# Tuning a nanobody against an acyl carrier protein

The target was an acyl carrier protein from a Saprospiraceae bacterium, a member of a family of small proteins that ferry growing acyl chains between enzymes. The binder was a nanobody of 119 residues, numbered here sequentially along its chain rather than by an antibody scheme.

Target sequence: MKTHILQYLSYILGRPAQQIYSSDSLENDLQLDSIDRMDLIFKLENMFGVELSADEIEKVNTVDDLCFAFEHSHSLLTH

Starting nanobody: QVKLQESGGGLVQPGGSLRLSCASSVPILSFNIMGWYRQAPGKQRELVAGITRTGIEVYADSVKGRFTISRDDAKNTVFLQMNSLTTEDTAVYYCNARRIEPFGTDQYWGQGTQVTVSS

This is the structural model for those sequences.
């Protein structure tokens, strides 16, 4: 799952996946404004067949947060 | 064809208020996100506020507490209530709407409405 998210970010941002770090802030390091961040989250929701709550979305600030949110939500649906 | 038309801009004194409207030629429920961007002369276009189809709101830090985004699905319109305006809010304000697909986003823009805050 993390590999798919990084590859997707690489496509969206037009930069090599090797230059996208788990600690990167979506806003400050990747320069995604709050609408760009929601756009990205909706794309990932479609990809993984999950829907994040408003509270879960609010906690997504870094690449690592993004990966964690979708890994957790996907795991819950497989049960 | 999607068309977005902004209205409500104008000249206002500092501390004043304006309400912007963005009317859509198609149902706004067809968009995942709608929002407002602004561009002052010589500056980059920047986010002001956004609202999702489910009502999640986002704001730039510079407008939090002063601006409120809202939507009326029956009227196919998104609003931006702007209070406590300062000269730093002077810009052309653009409506933006997005239809989001897994590997792409269709974006639609209005032509903009001028907001001028001047003493």
């Amino acid at each position: 799952m993390k590999t798919h998210i990084l590859q997707y970010l690489s496509y969206i941002l037009g930069r090599p996946a090797q230059q996208i770090y788990s600690s990167d802030s979506l806003e400050n390091d990747l320069q995604l404004d709050s609408i760009d961040r929601m756009d990205l989250i909706f794309k990932l929701e479609n990809m993984f067949g999950v829907e994040l709550s408003a509270d879960e979305i609010e906690k997504v600030n870094t690449v690592d947060d993004l990966c964690f949110a979708f890994e957790h939500s996907h795991s819950l649906l497989t049960h | 064809q999607v068309k977005l038309q902004e209205s409500g801009g104008g000249l206002v004194q500092p501390g004043g208020s304006l309400r912007l409207s963005c009317a859509s030629s198609v149902p706004i429920l067809s968009f995942n996100i709608m929002g407002w961007y602004r561009q002052a002369p010589g500056k980059q276009r920047e986010l002001v506020a956004g609202i999702t189809r489910t009502g999640i709101e986002v704001y730039a830090d510079s407008v939090k507490g002063r601006f409120t985004i809202s939507r009326d699905d029956a009227k196919n319109t998104v609003f931006l209530q702007m209070n406590s305006l300062t000269t730093e809010d002077t810009a052309v304000y653009y409506c933006n709407a997005r239809r989001i697909e897994p590997f792409g986003t269709d974006q639609y823009w209005g032509q903009g409405t001028q907001v001028t805050v001047s003493s």

The site was mostly helical. It centred on the target's stretch from Asp33 to Met47, which mixes charged and hydrophobic side chains, flanked by Tyr8 and Tyr11 on one side and Glu51 to Ile57 on the other. All structures and effects on binding below are computed estimates, plausible but never measured. Each trial introduced mutations into the running best, at first the starting nanobody, and was compared with it.

## CDR3 and the central helix

In trial 1, R98I and P102Y were predicted to cause a large fall in affinity. The binder's Arg98 had packed against the target's Ile35 and formed salt bridges with Asp36 and Asp39, while the backbone of its Pro102 hydrogen-bonded to the target's Tyr8. The variant could not be placed on the target reliably. Isoleucine cannot pair with a carboxylate, and replacing proline may loosen a loop, so either mutation could have been responsible.

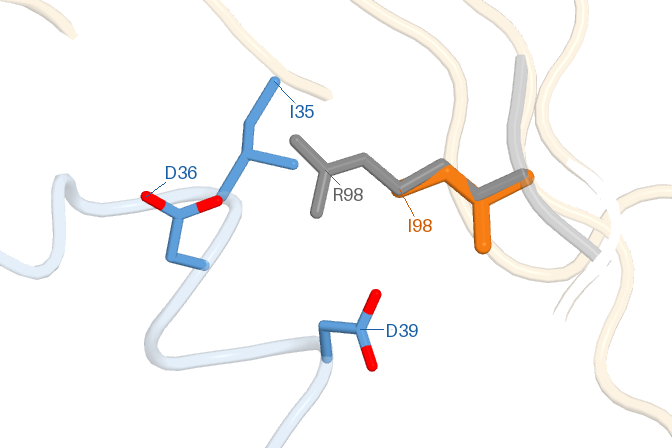
R98I (old side chain gray, new orange), laid onto the earlier pose beside the target's Ile35, Asp36 and Asp39 (blue). Dashes in these pictures mark polar contacts in a single prediction; the text counts only contacts that most of the models share.

Upon I33L and I56T in trial 2, the modelled complex became less favorable. In CDR1, Leu33 kept isoleucine's contacts with the target's Ile35, Met38 and Phe42 and also reached Asp39. In CDR2, the smaller Thr56 no longer held the target's Ala54, although the binder's Phe103 picked up Met47. The contacts gave no clear cause for the decline.

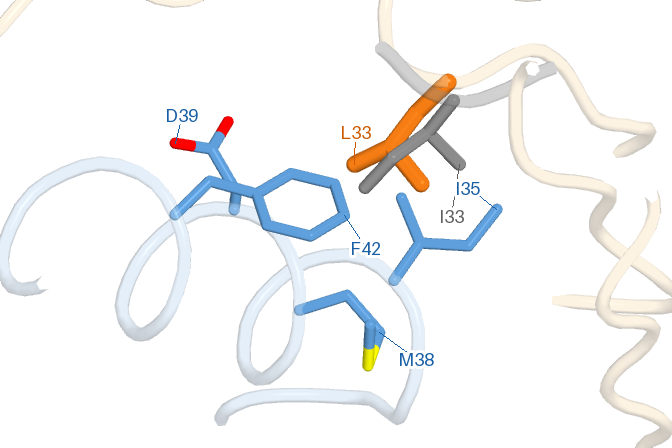
I33L among the target's Ile35, Met38, Asp39 and Phe42.

In trial 3, I56T and I100V left the predicted grip on the target about the same. Thr56 again made no lasting contact, while Val100, one carbon shorter than isoleucine, still lay against the target's Asp39, Phe42 and Lys43. The contact with Ala54 thus seemed dispensable, which pointed to I33L as the likelier problem in trial 2.

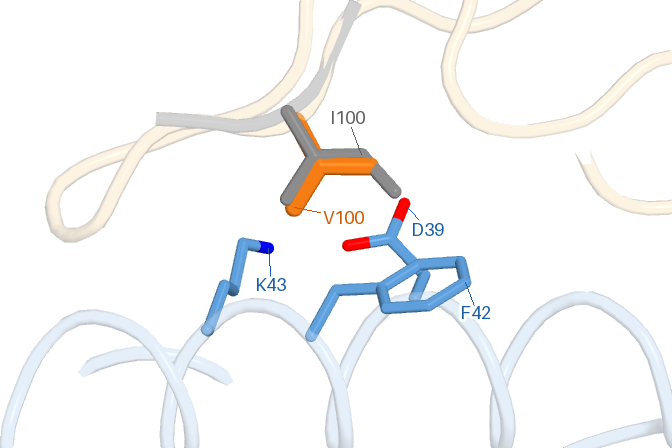
I100V beside the target's Asp39, Phe42 and Lys43.

With I56W and R98N in trial 4, the binder was expected to bind far less tightly. No dependable binding arrangement emerged. Asparagine is neutral and too short to reproduce arginine's pairing with the target's Asp36 and Asp39, and the bulky tryptophan may also have crowded the surface around Ala54.

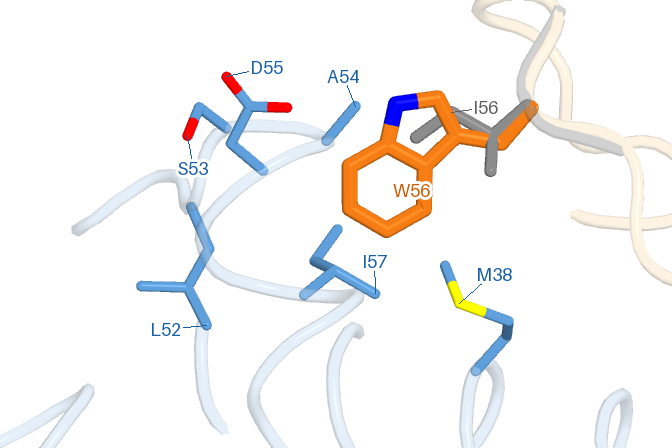
I56W, laid onto the earlier pose, near the target's Met38, Leu52, Ala54 and Ile57.

## CDR2 and the tip of CDR3

One would have expected the V58S and F103V variant of trial 5 to bind much more weakly than the running best. The binder's Ser58 exchanged packing on the target's Ser34 for a hydrogen bond to it. Phe103 had rested on the target's Tyr8, but valine only grazed Tyr11, and the neighboring Pro102 lost its backbone hydrogen bond to Tyr8. The aromatic ring probably helped seat the loop tip, though V58S may have shared the blame.

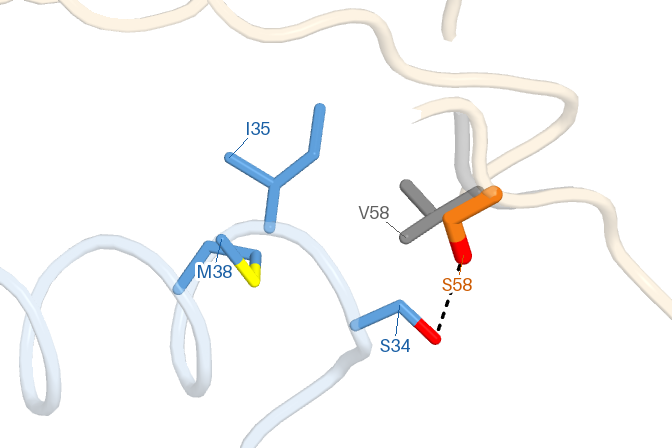
V58S beside the target's Ser34, Ile35 and Met38.

In trial 6, I56N and G104T gave a variant predicted roughly to match the running best. Asn56 left the target's Ala54 and merely brushed Met38 and Phe42. Gly104 had been at the fringe of the target's Lys43, whereas Thr104 made a backbone hydrogen bond to Tyr11. Either both changes were minor or they offset each other.

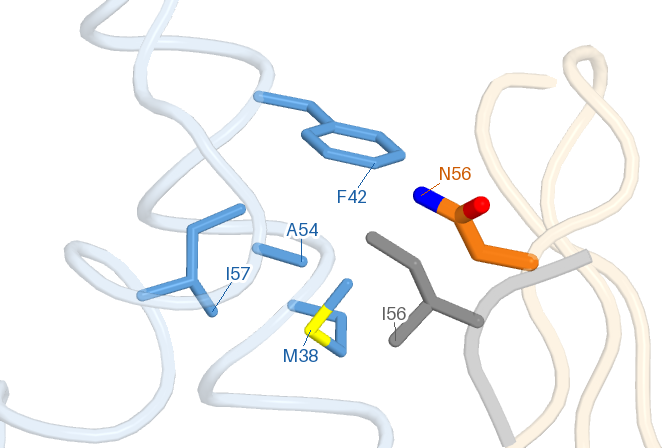
I56N near the target's Met38, Phe42, Ala54 and Ile57.

In trial 7, I56L and R98L brought a steep drop in predicted affinity. The variant had no convincing position on the target. Leucine was a conservative replacement for the isoleucine facing the target's Ala54, but at position 98 it offered only hydrocarbon to Asp36 and Asp39, making the lost charge the stronger suspect.

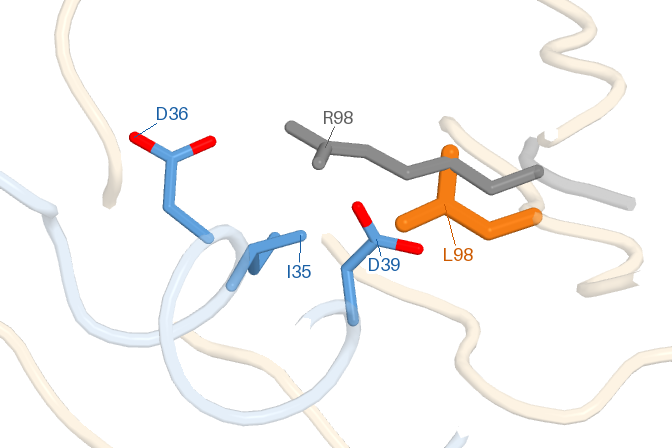
R98L by the target's Ile35, Asp36 and Asp39.

Upon I56F and R98A in trial 8, the complex was computed to be far less favorable. Its geometry was again uncertain. Alanine lacked both the charge that had met the target's aspartates and the long stem that had covered Ile35, and the phenylalanine could not be judged separately. With such varied partner mutations, the loss of Arg98 was the simplest explanation for trials 1, 4, 7 and 8.

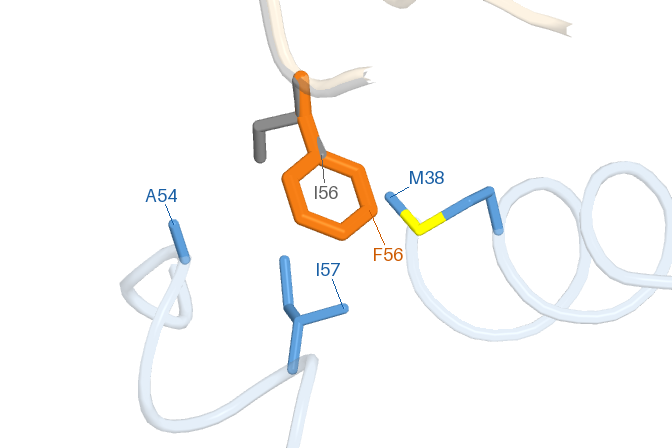
I56F, laid onto the earlier pose, near the target's Met38, Ala54 and Ile57.

## The charged rim

In trial 9, E101R and G104H made the binder stickier toward the target in the model. Both CDR3 positions only skimmed the target's Lys43, before and after, so the contacts did not explain the gain. Extra positive charge on the binder might suit an acidic target, or the loop might have settled differently. Both mutations were carried into the new running best.

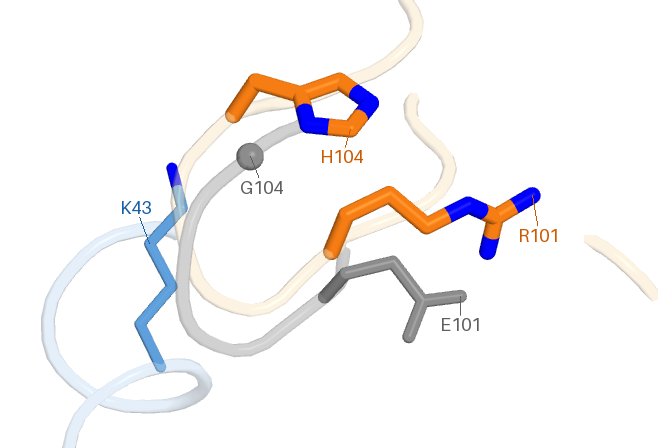
E101R and G104H near the target's Lys43.

With R98K and I100V in trial 10, binding was expected to weaken. Val100 preserved its position's contacts. Lys98 still packed on the target's Ile35 but formed neither salt bridge, and the binder's framework Tyr37 lost its hydrogen bond and packing with the target's Asp33. Since I100V had been tolerated in trial 3, lysine was the probable cause. Its single amino group apparently could not replace arginine's broad guanidinium, despite carrying the same charge.

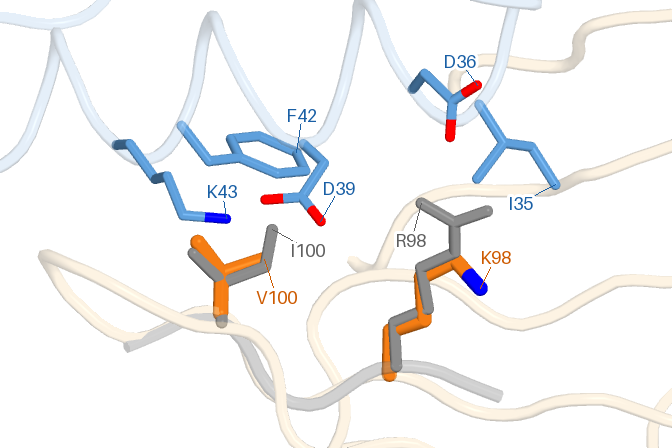
R98K and I100V along the target's Ile35, Asp36, Asp39, Phe42 and Lys43.

One would have expected the T54R and I56L variant of trial 11 to bind more tightly than the running best. The binder's Thr54 had made no stable contact, but arginine packed against the target's Phe42 and Glu51 and formed salt bridges with Glu45 and Glu51. Leu56 shifted from the target's Ala54 to the hydrophobic Met38 and Ile57, while the binder's Asn32 eased off Phe42. Both the charge pairing and the new packing could have helped, and both mutations were retained.

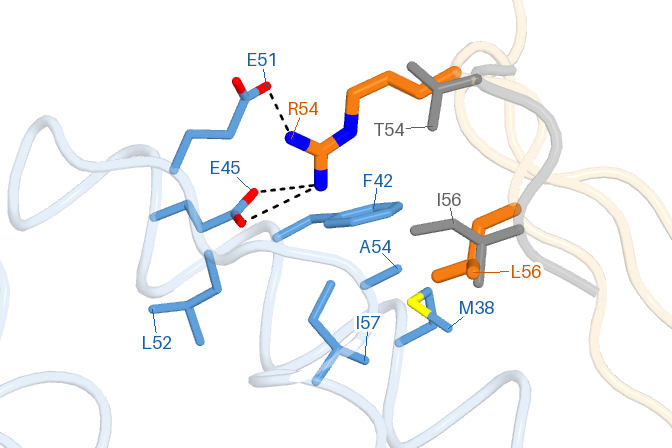
T54R and I56L among the target's Met38, Phe42, Glu45, Glu51, Leu52, Ala54 and Ile57.

## The loops around Phe42 and Lys43

In trial 12, P102G and H104L produced a variant computed to be about level with the running best. The backbone hydrogen bond at the binder's position 102 moved from the target's Tyr8 to Asn46, and the backbone of Phe103 took over the bond to Tyr8. Phe103 lost its packing on Tyr11, and Ile100 its packing on Lys43. Leu104, like histidine, hardly reached Lys43. The loop seemed to have exchanged one set of contacts for a comparable one.

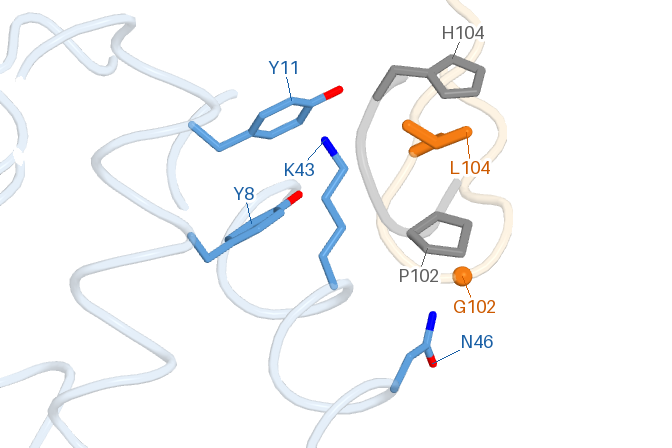
P102G and H104L near the target's Tyr8, Tyr11, Lys43 and Asn46.

In trial 13, N32D and R101P lowered the predicted affinity. The binder's Asp32 packed on the target's Phe42, which asparagine had only grazed, but Arg54 lost its own contact with that ring. Pro101 remained as marginal to Lys43 as arginine had been. A new negative charge facing an acidic target may have been costly, as may proline's constraint on the loop.

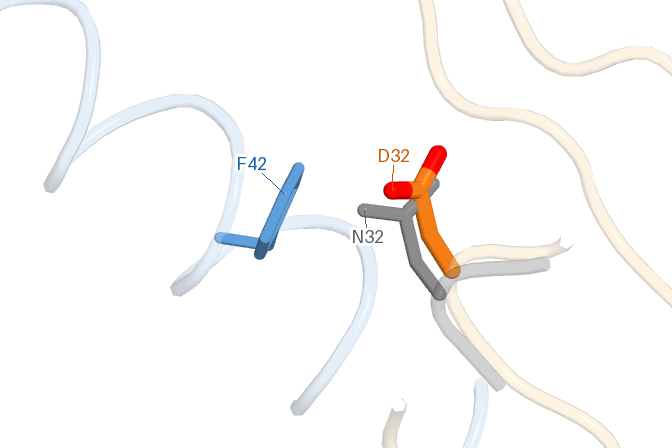
N32D beside the target's Phe42.

Upon V58T and P102G in trial 14, the modelled complex was about as favorable as before. The binder's Thr58 kept valine's branched shape and its packing on the target's Ser34, adding a hydrogen bond there and contact with Met38. Gly102 again bonded to the target's Asn46, and Ile100 again left Lys43. Phe103 traded packing on both tyrosines for packing on Met47 and a backbone hydrogen bond to Tyr8, so gains and losses may have balanced.

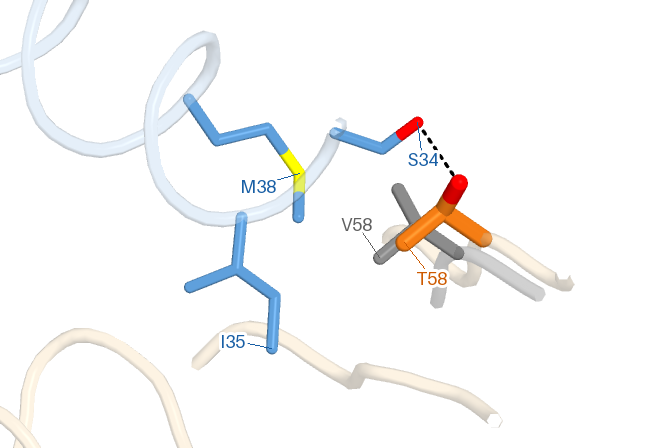
V58T beside the target's Ser34, Ile35 and Met38.

In trial 15, R101E and H104L made the binder stickier in the prediction. Both positions still scarcely met the target's Lys43, and the contacts changed elsewhere. The binder's Asn32 gained a hydrogen bond to Asp39, and it and Arg53 packed on Phe42. Meanwhile, the binder's Ile33 left Phe42, Leu47 left Asp33, and Arg98 lost its salt bridge to Asp39. The benefit was probably indirect, and the return to glutamate argued against a simple charge explanation for trial 9. This variant became the running best.

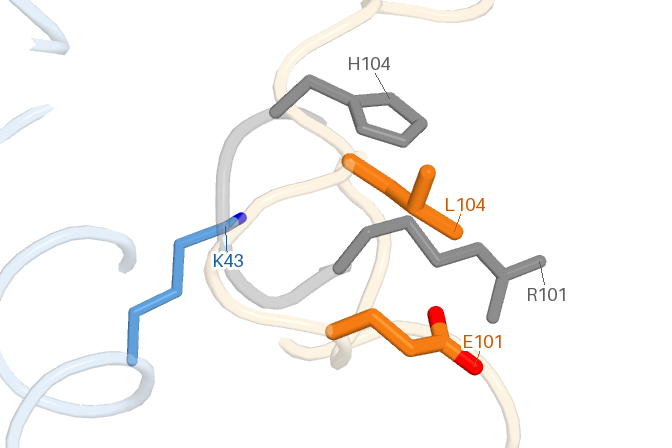
R101E and H104L near the target's Lys43.

With T52V and V58Y in trial 16, the binder was expected to bind much less tightly. Val52 kept threonine's contact with the target's Phe42 but not with Met38, while Tyr58 packed on and hydrogen-bonded to Ser34. The binder's Asn32 and Arg53 came away from Phe42, and its Tyr37 from Ile35. The large ring may have displaced the binder, or the hydroxyl of Thr52 may have been supporting CDR2.

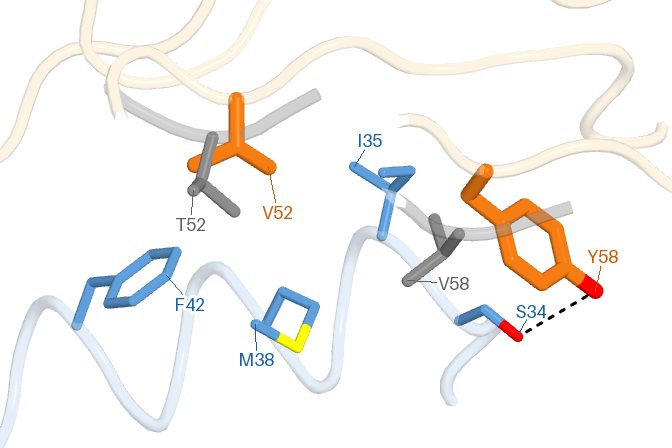
T52V and V58Y along the target's Ser34, Ile35, Met38 and Phe42.

## The complete interface

The best design overall came from trial 15. It differed from the start by T54R, I56L and G104L, and was predicted to bind far better, with a confidently modelled interface.

Final nanobody: QVKLQESGGGLVQPGGSLRLSCASSVPILSFNIMGWYRQAPGKQRELVAGITRRGLEVYADSVKGRFTISRDDAKNTVFLQMNSLTTEDTAVYYCNARRIEPFLTDQYWGQGTQVTVSS

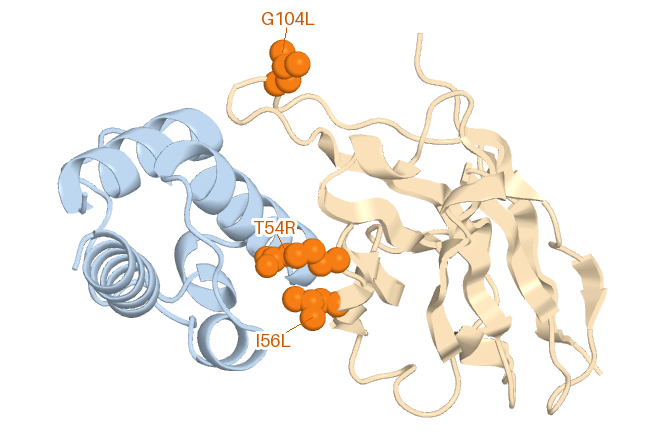
The final complex, with the target pale blue, the binder pale orange and the side chains that differ from the start as orange spheres.

The predictions favored a binder that covered the target's hydrophobic patch and met its acidic groups with arginines. The clearest preference was for Arg98, which in the final design lay over the target's Ile35 and Asp39 and paired with Asp36. Arg54, introduced together with Leu56, answered the target's Glu45 and Glu51.

Between these charges, the binder's Ile33, Thr52 and Leu56 covered the target's Met38, and its Asn32, Thr52, Arg53 and Arg54 surrounded Phe42. From the framework, Tyr37 and Leu47 packed on the target's Ile35, with Tyr37 also hydrogen-bonding to Asp33. The target's Tyr8 and Tyr11 appeared to suit an aromatic ring at binder position 103, and its Ser34 a small branched residue, valine or threonine, at 58. Binder positions 101 and 104 made little direct contact and followed no simple rule.

Above all, the predictions argued against replacing Arg98, even with lysine. They also disfavored shrinking Phe103, putting leucine at 33, placing an acid at 32 or proline at 101, and combining valine at 52 with tyrosine at 58. Because mutations were always tried in pairs, the blame on any one of them remained an inference.